# Mutations at the interface of a nanobody and a UPF0102 protein

## The starting design

The starting design is a 124-residue nanobody directed at the UPF0102 protein AVO35_11590, from the FCB group. Every structure and binding effect described here is computed, not measured.

Target sequence: MSDLSAEAESFVCGWLEERGWSVLCRNFRTRRAEIDLIAAREDITAFVEVKFAGDGSRTIALEKIDSVKQSRIVRGALAYLSANPASGQVRFDVAVVRGSSGDMRMGEYIEDAFRPGID

Starting nanobody sequence: QVQLVESGGSLVQPGGSLRLSCAASGRTFSTLGMGWFRQAPGKEREFVAAINWRGDSTNYADSAKGRFTLSRDNTKNTVYLQMNSLKPDDTAVYYCAADLLGFVASNEELMSYWGQGTQVTVSS

Predicted structure:
């Protein structure tokens, strides 16, 4: 894991905490799945994918997570929830972090970025 | 852990009706998405119907639309599948399944818990 990726995740943790979220887990990993951050606020449990975009990209917020990555995130969420029941709504979010090392900011925070299992 | 127990499967004549029940125990029922799947002899298991954790969103397979109605009662930790206008092609073992995400899931790979099944037979 690169220093920038870890720094971006730490930035998102702080950003969420300032907004009343409790960060329950970072870097939840299994053999087939990985979740960058897991956070809860009220009755919502959010599984958050963190993207570091820097300052040079104008299109990151518009790019959807591809189906392979969505599947890995969903498998991670199912593995986590098997041991850690949610108290209410489950949501999949995306955080796009901009800036540079030591000077990061939230670019876009996309709530409910995707929902698995809907045909 | 969640245990799911189906009931209500029976032999009925074509055009008849049945109500299947699935009682859940263990984990908090009110956060689960719930669904029904079925498997006829020699066929793969197929999606029938699903309902989200709130009970305010449902999805039905094309073969079930207009004939089957899925509902849930969170006070009894139970989902119900009302099956009307039954046809011989509806003959199958019907399985209840639960999804930890709480969504309307038609993909059986998303289901974390399964019941043992209840037999429905539609024949003259």
């Amino acid at each position: 894991m690169s220093d920038l990726s870890a720094e971006a995740e730490s930035f998102v943790c702080g950003w969420l905490e300032e907004r009343g979220w409790s960060v329950l887990c970072r870097n939840f990993r299994t053999r087939r799945a990985e979740i960058d951050l897991i956070a809860a606020r009220e009755d919502i449990t959010a599984f958050v994918e963190v993207k570091f975009a820097g300052d040079g990209s104008r299109t990151i917020a518009l790019e959807k997570i591809d189906s392979v990555k969505q599947s890995r995130i969903v498998r991670g969420a199912l593995a986590y929830l098997s041991a850690n029941p949610a108290s209410g709504q489950v949501r999949f979010d995306v955080a796009v972090v901009r800036g540079s090392s030591g000077d990061m900011r939230m670019g876009e925070y996309i709530e409910d970025a995707f929902r698995p299992g809907i045909d | 852990q969640v245990q799911l127990v189906e009931s209500g499967g029976s032999l009925v004549q074509p055009g008849g009706s049945l109500r299947l029940s699935c009682a859940a125990s263990g984990r908090t029922f009110s956060t689960l998405g719930m669904g029904w799947f079925r498997q006829a002899p020699g066929k793969e298991r197929e999606f029938v119907a699903a309902i989200n954790w709130r009970g305010d969103s449902t999805n039905y397979a094309d073969s079930a639309k207009g004939r089957f109605t899925l509902s849930r009662d969170n006070t009894k930790n139970t989902v119900y599948l009302q099956m009307n206008s039954l046809k011989p092609d509806d003959t199958a073992v019907y399985y209840c399944a639960a999804d930890l995400l709480g969504f309307v899931a038609s993909n059986e790979e998303l289901m974390s818990y399964w019941g043992q099944g209840t037999q429905v037979t539609v024949s003259s």

Residues are numbered sequentially along each chain, without an antibody numbering scheme. The nanobody sits against a target helix and the adjoining strands and loops. In CDR3, Leu100 rests against the target's Leu81 and Ser82, Leu101 against Leu78, Phe92 and Pro116, Phe103 against Phe92 and Pro116, and Leu110 against Pro116. Arg27 of CDR1 hydrogen-bonds to the backbone of the target's Leu81 and lies along Pro85, while Trp53 of CDR2 meets the target's Gln89.

Each candidate is made from the current lead, initially this design, and compared with it.

## Asparagine in place of Thr28

When asparagine is introduced in place of Thr28 in CDR1, predicted binding is essentially unchanged. Threonine has no steady contact, and asparagine only grazes the target's Pro85 and Ala86. The neighbouring Arg27 loses its contacts with the target's Leu81 and Pro85, apparently at little net cost. The lead stays.

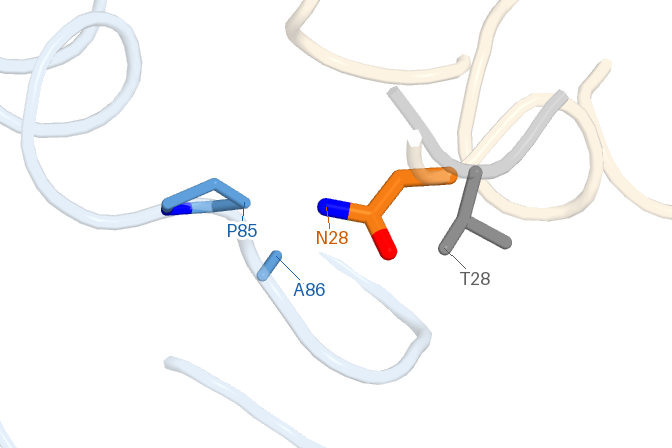
Asparagine (orange) in place of Thr28 (gray), with the target's Pro85 and Ala86 (blue). Dashes in these pictures mark polar contacts in a single prediction; some don't hold up in repeat predictions, and the text doesn't count them.

## Leucine in place of Val104

Leucine in place of Val104 in CDR3 makes the nanobody a poorer predicted binder. Valine brushes the target's Gly117 and Ile118, whereas the longer leucine finds no steady partner. The compact, β-branched valine may better suit the shape of the loop, and it is retained.

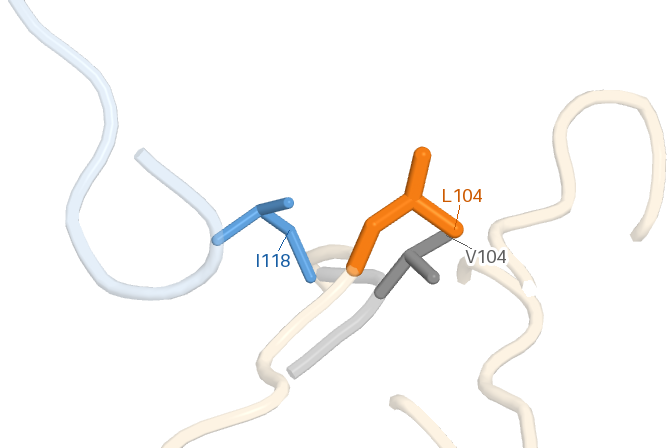
Leucine in place of Val104, with the target's Ile118.

## Glutamate in place of Leu110

When glutamate is modelled in place of Leu110 in CDR3, the complex is greatly destabilized. Leucine covers the target's Pro116, but with glutamate no reliable binding arrangement emerges. A carboxylate is costly to strip of water and probably a poor partner for the nonpolar proline ring. The candidate is dropped.

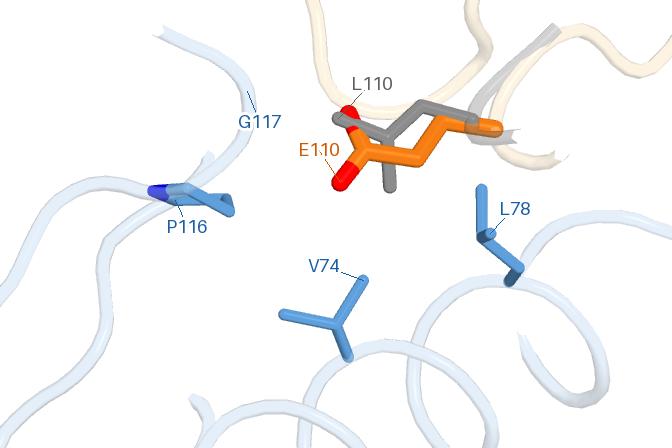
Glutamate in place of Leu110, with the target's Val74, Leu78, Pro116 and Gly117.

## Lysine in place of Tyr113

With lysine in place of Tyr113 in CDR3, predicted binding is much weaker. Tyrosine only skims the target's Ser82, yet the lysine candidate cannot be placed with confidence. So light a contact does not explain the loss; the ring may support the nanobody's own loop. Tyrosine stays.

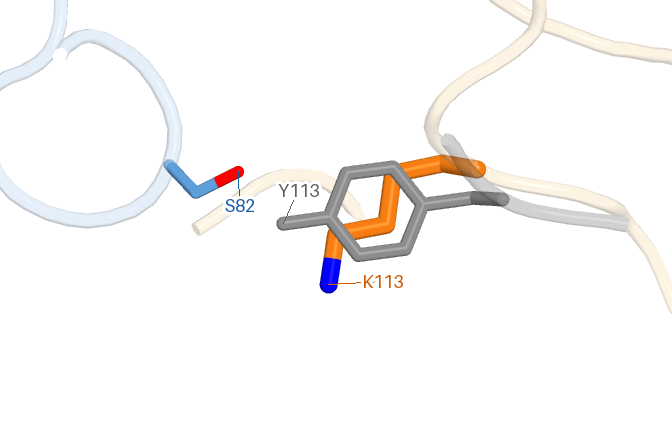
Lysine in place of Tyr113, with the target's Ser82.

## Serine in place of Leu100

Serine in place of Leu100 in CDR3 is expected to make the nanobody bind far worse. Leucine lies against Leu81 and Ser82 of the target helix, and without it the orientation of the complex becomes uncertain. Small, polar serine presumably cannot supply the same hydrophobic cover. The lead is unchanged.

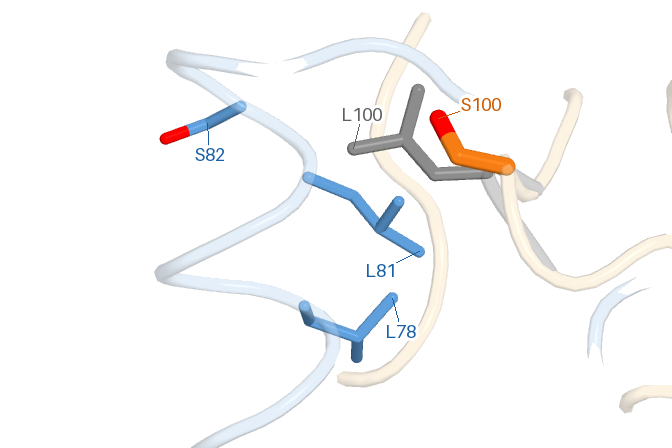
Serine in place of Leu100, with the target's Leu78, Leu81 and Ser82.

## Methionine in place of Leu110

Modelling methionine in place of Leu110 destabilizes the complex. Both side chains contact the target's Pro116, and the nanobody's Thr31 even gains a contact with the target's Gly88. The contacts therefore leave the decline unexplained, though flexible methionine may pay more to be held in position. Leucine is kept.

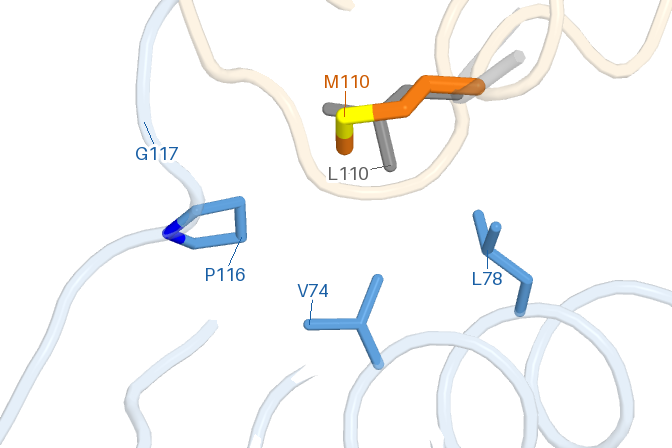
Methionine in place of Leu110, with the target's Val74, Leu78, Pro116 and Gly117.

## Isoleucine in place of Ser112

When isoleucine is introduced in place of Ser112 in CDR3, predicted binding falls sharply. Serine just reaches the target's Leu78, and the isoleucine candidate has no dependable fit. Although a hydrophobic neighbour might seem to suit that leucine, there may be no room for the bulk. The mutation is discarded.

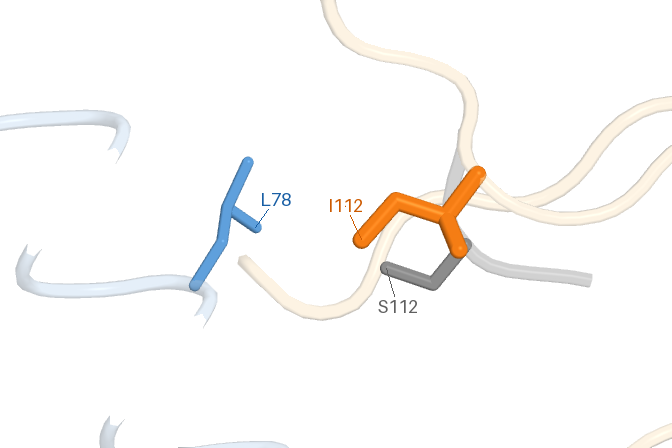
Isoleucine in place of Ser112, with the target's Leu78.

## Arginine in place of Thr31

Arginine in place of Thr31 in CDR1 makes little difference to expected binding. Threonine lightly touches the target loop at Ala86, Ser87 and Gly88; arginine lies along these residues and hydrogen-bonds to the Gly88 backbone. However, the nanobody's Arg27 loses its hold on the target's Leu81 and Pro85, so gain and loss may cancel. The lead stands.

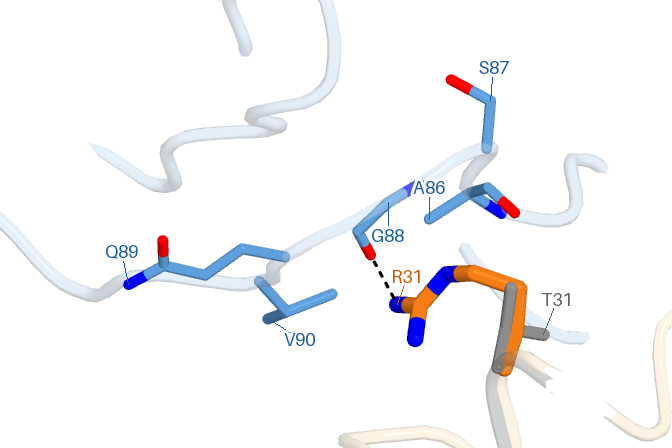
Arginine in place of Thr31, with the target's loop and strand from Ala86 to Val90.

## Tyrosine in place of Trp53

When tyrosine is modelled in place of Trp53 in CDR2, the complex is about as stable as before. Either ring rests against the target's Gln89, suggesting that a flat aromatic face serves here without the full size of tryptophan. With no clear gain, tryptophan remains.

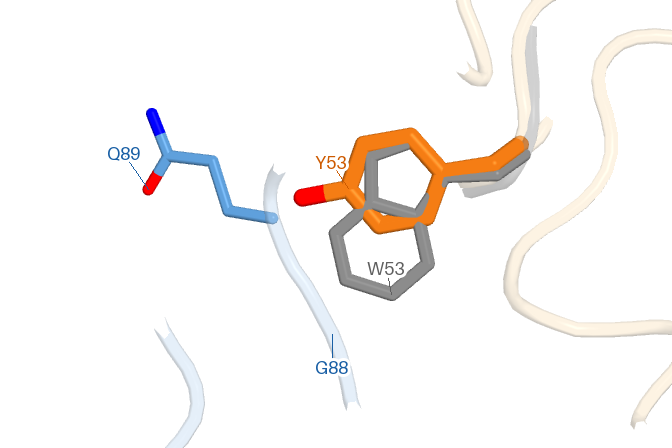
Tyrosine in place of Trp53, with the target's Gly88 and Gln89.

## Isoleucine in place of Leu101

Introducing isoleucine in place of Leu101 in CDR3 weakens predicted binding. Leucine contacts the target's Leu78, Phe92 and Pro116, while isoleucine keeps Leu78 and Phe92 but exchanges Pro116 for Val90. As the two are hydrophobic isomers, the position of the branch is the likely difference. Leucine is retained.

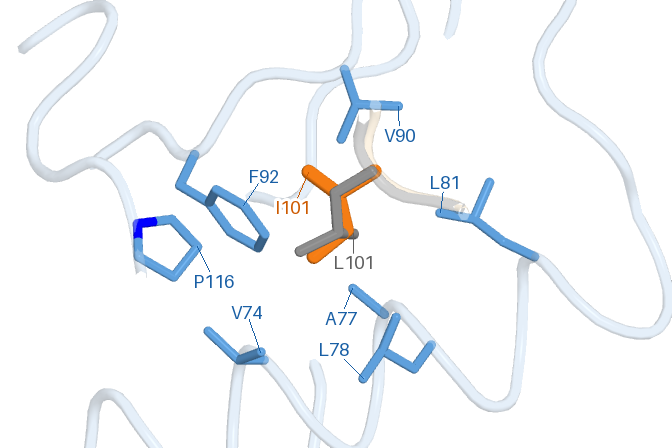
Isoleucine in place of Leu101, with target residues including Leu78, Val90, Phe92 and Pro116.

## Lysine in place of Ser112

Lysine in place of Ser112 makes the nanobody a far poorer predicted binder. Serine's slight contact with the target's Leu78 gives way to a complex with no trustworthy geometry. Since charged lysine fares as badly as nonpolar isoleucine, size is a plausible common cause. Serine stays.

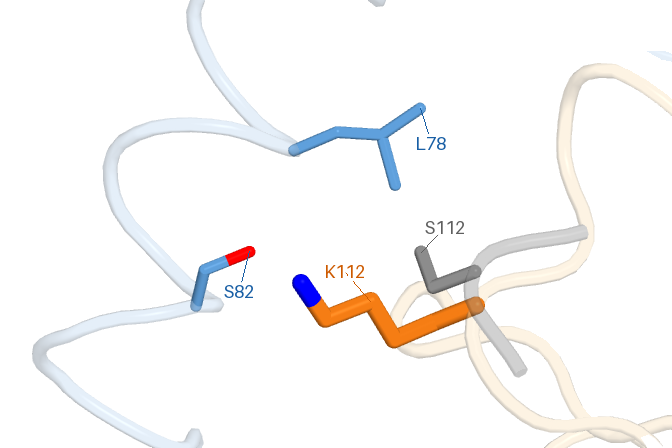
Lysine in place of Ser112, with the target's Leu78 and Ser82.

## Valine in place of Ala105

When valine is modelled in place of Ala105 in CDR3, the complex is stabilized. Alanine hardly reaches the target's Gly117, whereas valine sits firmly against it. The nanobody's Ser106 also gains a hydrogen bond to the Gly117 backbone, and its Phe103 extends to the target's Val90. Glycine leaves its backbone accessible, and valine's extra methyl groups plausibly fill the space beside it and settle the loop. This candidate becomes the current lead.

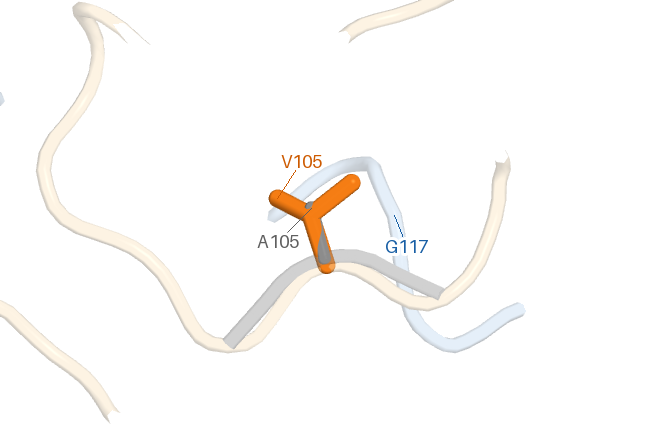
Valine in place of Ala105, with the target's Gly117.

## Leucine in place of Phe103

With leucine in place of Phe103 in CDR3, predicted binding is weakened. The phenyl ring spans the target's Val90, Phe92, Arg115 and Pro116, of which leucine keeps only Pro116. The nanobody's Leu101 also loses Phe92, and its Leu110 shifts from Pro116 to the target's Val74. The broad ring seems to organize this hydrophobic cluster, and it is kept.

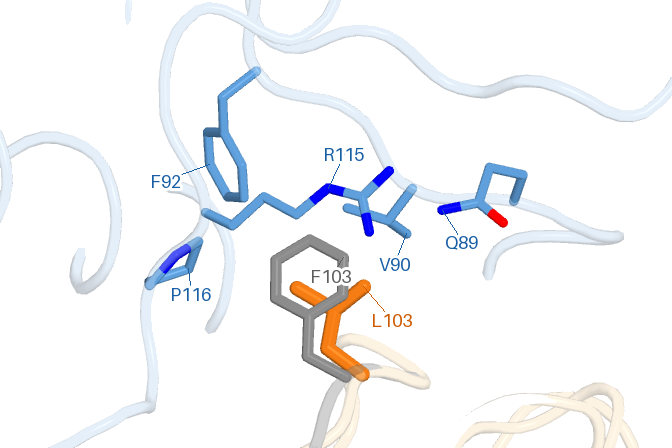
Leucine in place of Phe103, with the target's Gln89, Val90, Phe92, Arg115 and Pro116.

## Valine in place of Leu110

Valine in place of Leu110 is predicted to make the nanobody bind less well. The contact with the target's Pro116 disappears, leaving only a glancing one with Leu78. Valine is hydrophobic but apparently too short to reach the proline. The lead is unchanged.

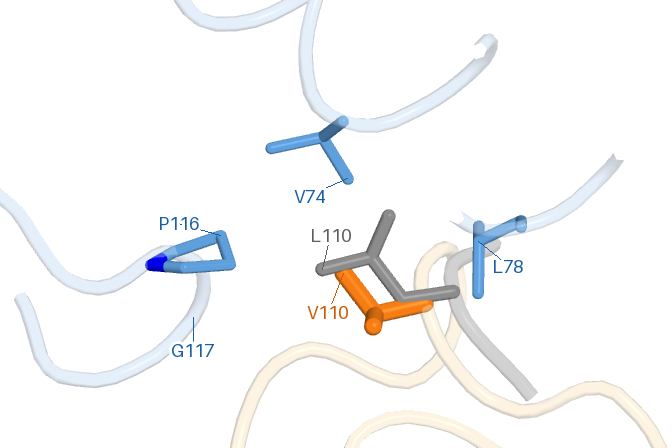
Valine in place of Leu110, with the target's Val74, Leu78, Pro116 and Gly117.

## Phenylalanine in place of Leu110

Modelling phenylalanine in place of Leu110 gives a less stable complex. The ring keeps leucine's contact with the target's Pro116 and adds Val74 and Leu78, so lost contact is not the explanation. Together with the glutamate, methionine and valine candidates, this suggests a need for leucine's particular shape as well as its hydrophobicity. Leucine remains.

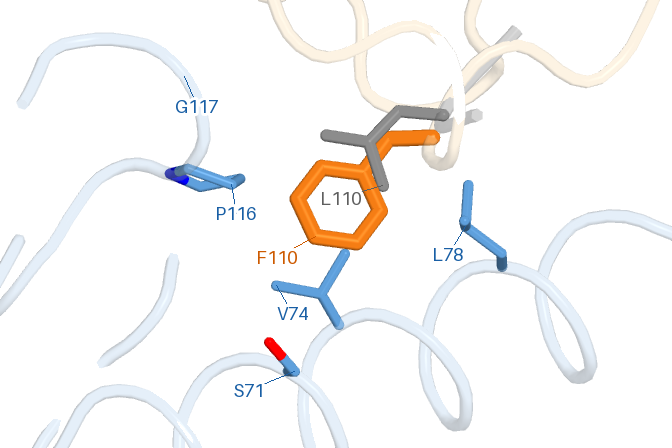
Phenylalanine in place of Leu110, with target residues including Val74, Leu78 and Pro116.

## Serine in place of Thr31

When serine is introduced in place of Thr31, predicted binding declines. In the current lead, threonine rests against the target's Ser87 and Gly88. Serine instead hydrogen-bonds to the Ala86 backbone, and the nanobody's Ser106 loses its bond to the target's Gly117. Since the larger arginine is tolerated in the starting design, some bulk against this loop may help. Threonine is kept.

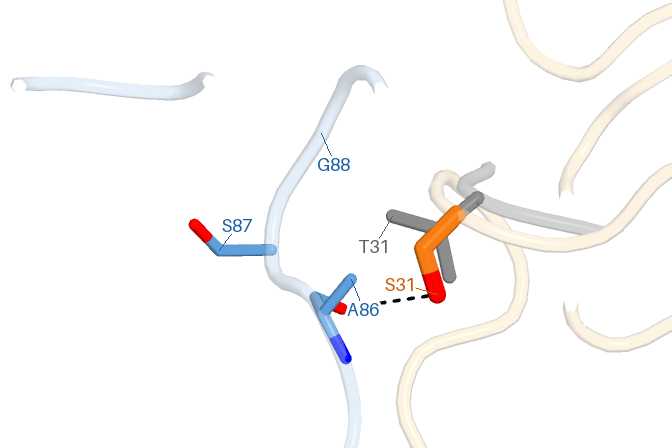
Serine in place of Thr31, with the target's Ala86, Ser87 and Gly88.

## Asparagine in place of Asp99

Asparagine in place of Asp99 in CDR3 makes the nanobody a better predicted binder. Neither residue has a steady target contact, but the nanobody's Ser106 gains a hydrogen bond to the target's Asp119. The effect appears indirect: removing a negative charge while preserving shape may adjust CDR3 or ease repulsion from the target's acidic groups. This candidate becomes the current lead.

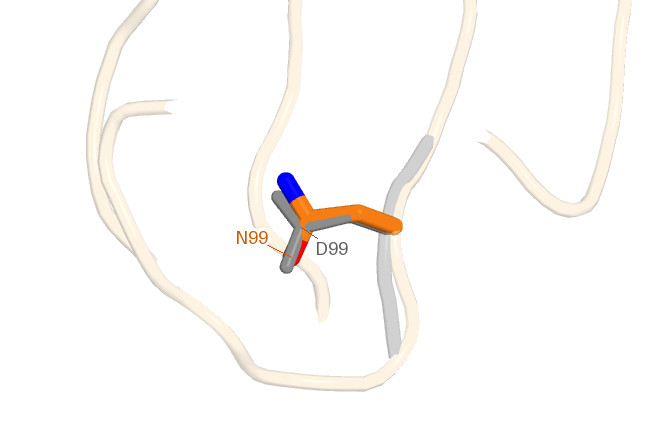
Asparagine in place of Asp99, with no target residue close enough to be drawn.

## Methionine in place of Ser112

When methionine is modelled in place of Ser112, the complex is strongly destabilized. Serine brushes the target's Leu78, and methionine adds only a faint touch on Ser82. Meanwhile, the nanobody's Arg27 loses a hydrogen bond to the Ser82 backbone, and its Thr31 parts from the target's Gly88. As with isoleucine and lysine, extra bulk may disturb how the nanobody sits. The lead stands.

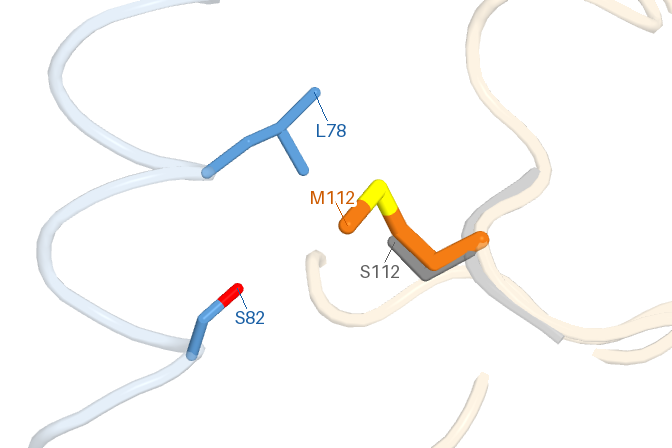
Methionine in place of Ser112, with the target's Leu78 and Ser82.

## The final design

The best design carries valine in place of Ala105 and asparagine in place of Asp99. It is predicted to bind far better than the starting design, with a confidently modelled interface.

Final nanobody sequence: QVQLVESGGSLVQPGGSLRLSCAASGRTFSTLGMGWFRQAPGKEREFVAAINWRGDSTNYADSAKGRFTLSRDNTKNTVYLQMNSLKPDDTAVYYCAANLLGFVVSNEELMSYWGQGTQVTVSS

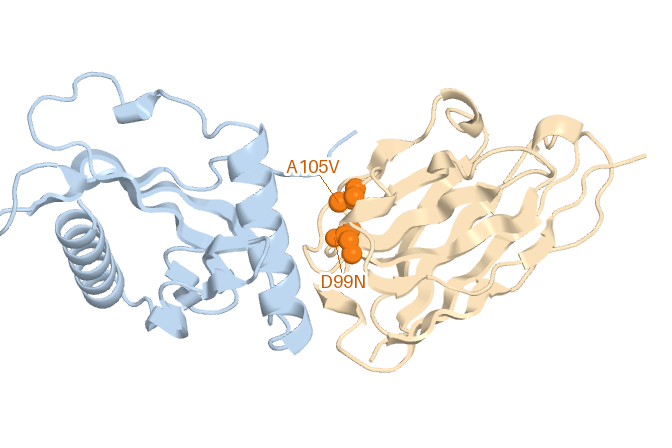
The whole final complex, with the target in pale blue, the nanobody in pale orange and the side chains that differ from the start as orange spheres.

## What the target asks of a binder

The predictions favor a closely fitted hydrophobic centre in CDR3. The nanobody's Leu100 and Leu101 cover the target helix at Leu78, Leu81 and Ser82. Its Phe103 spreads an aromatic ring across the target's Val90, Phe92, Arg115 and Pro116, and its Leu110 meets that same proline. Beside them, the predictions favor valine at position 105, next to the target's Gly117, and neutral asparagine at position 99.

Polar contacts line the edges. The nanobody's Ser106 hydrogen-bonds to the target's Gly117 and Asp119, its Asn59 to Asp119, and its Arg27 to the backbone of Leu81 and Ser82, although neither Ser106, Asn59 nor Arg27 is itself varied. There is some latitude in the outer loops, where position 28 accepts asparagine, position 31 arginine and position 53 tyrosine.

The largest predicted losses come from serine at position 100, glutamate at 110, lysine at 113 and every larger residue tried in place of Ser112. The predictions also disfavor serine at 31 and every hydrophobic exchange tried at 101, 103, 104 and 110. At this site, side-chain shape appears to matter more than added contact alone.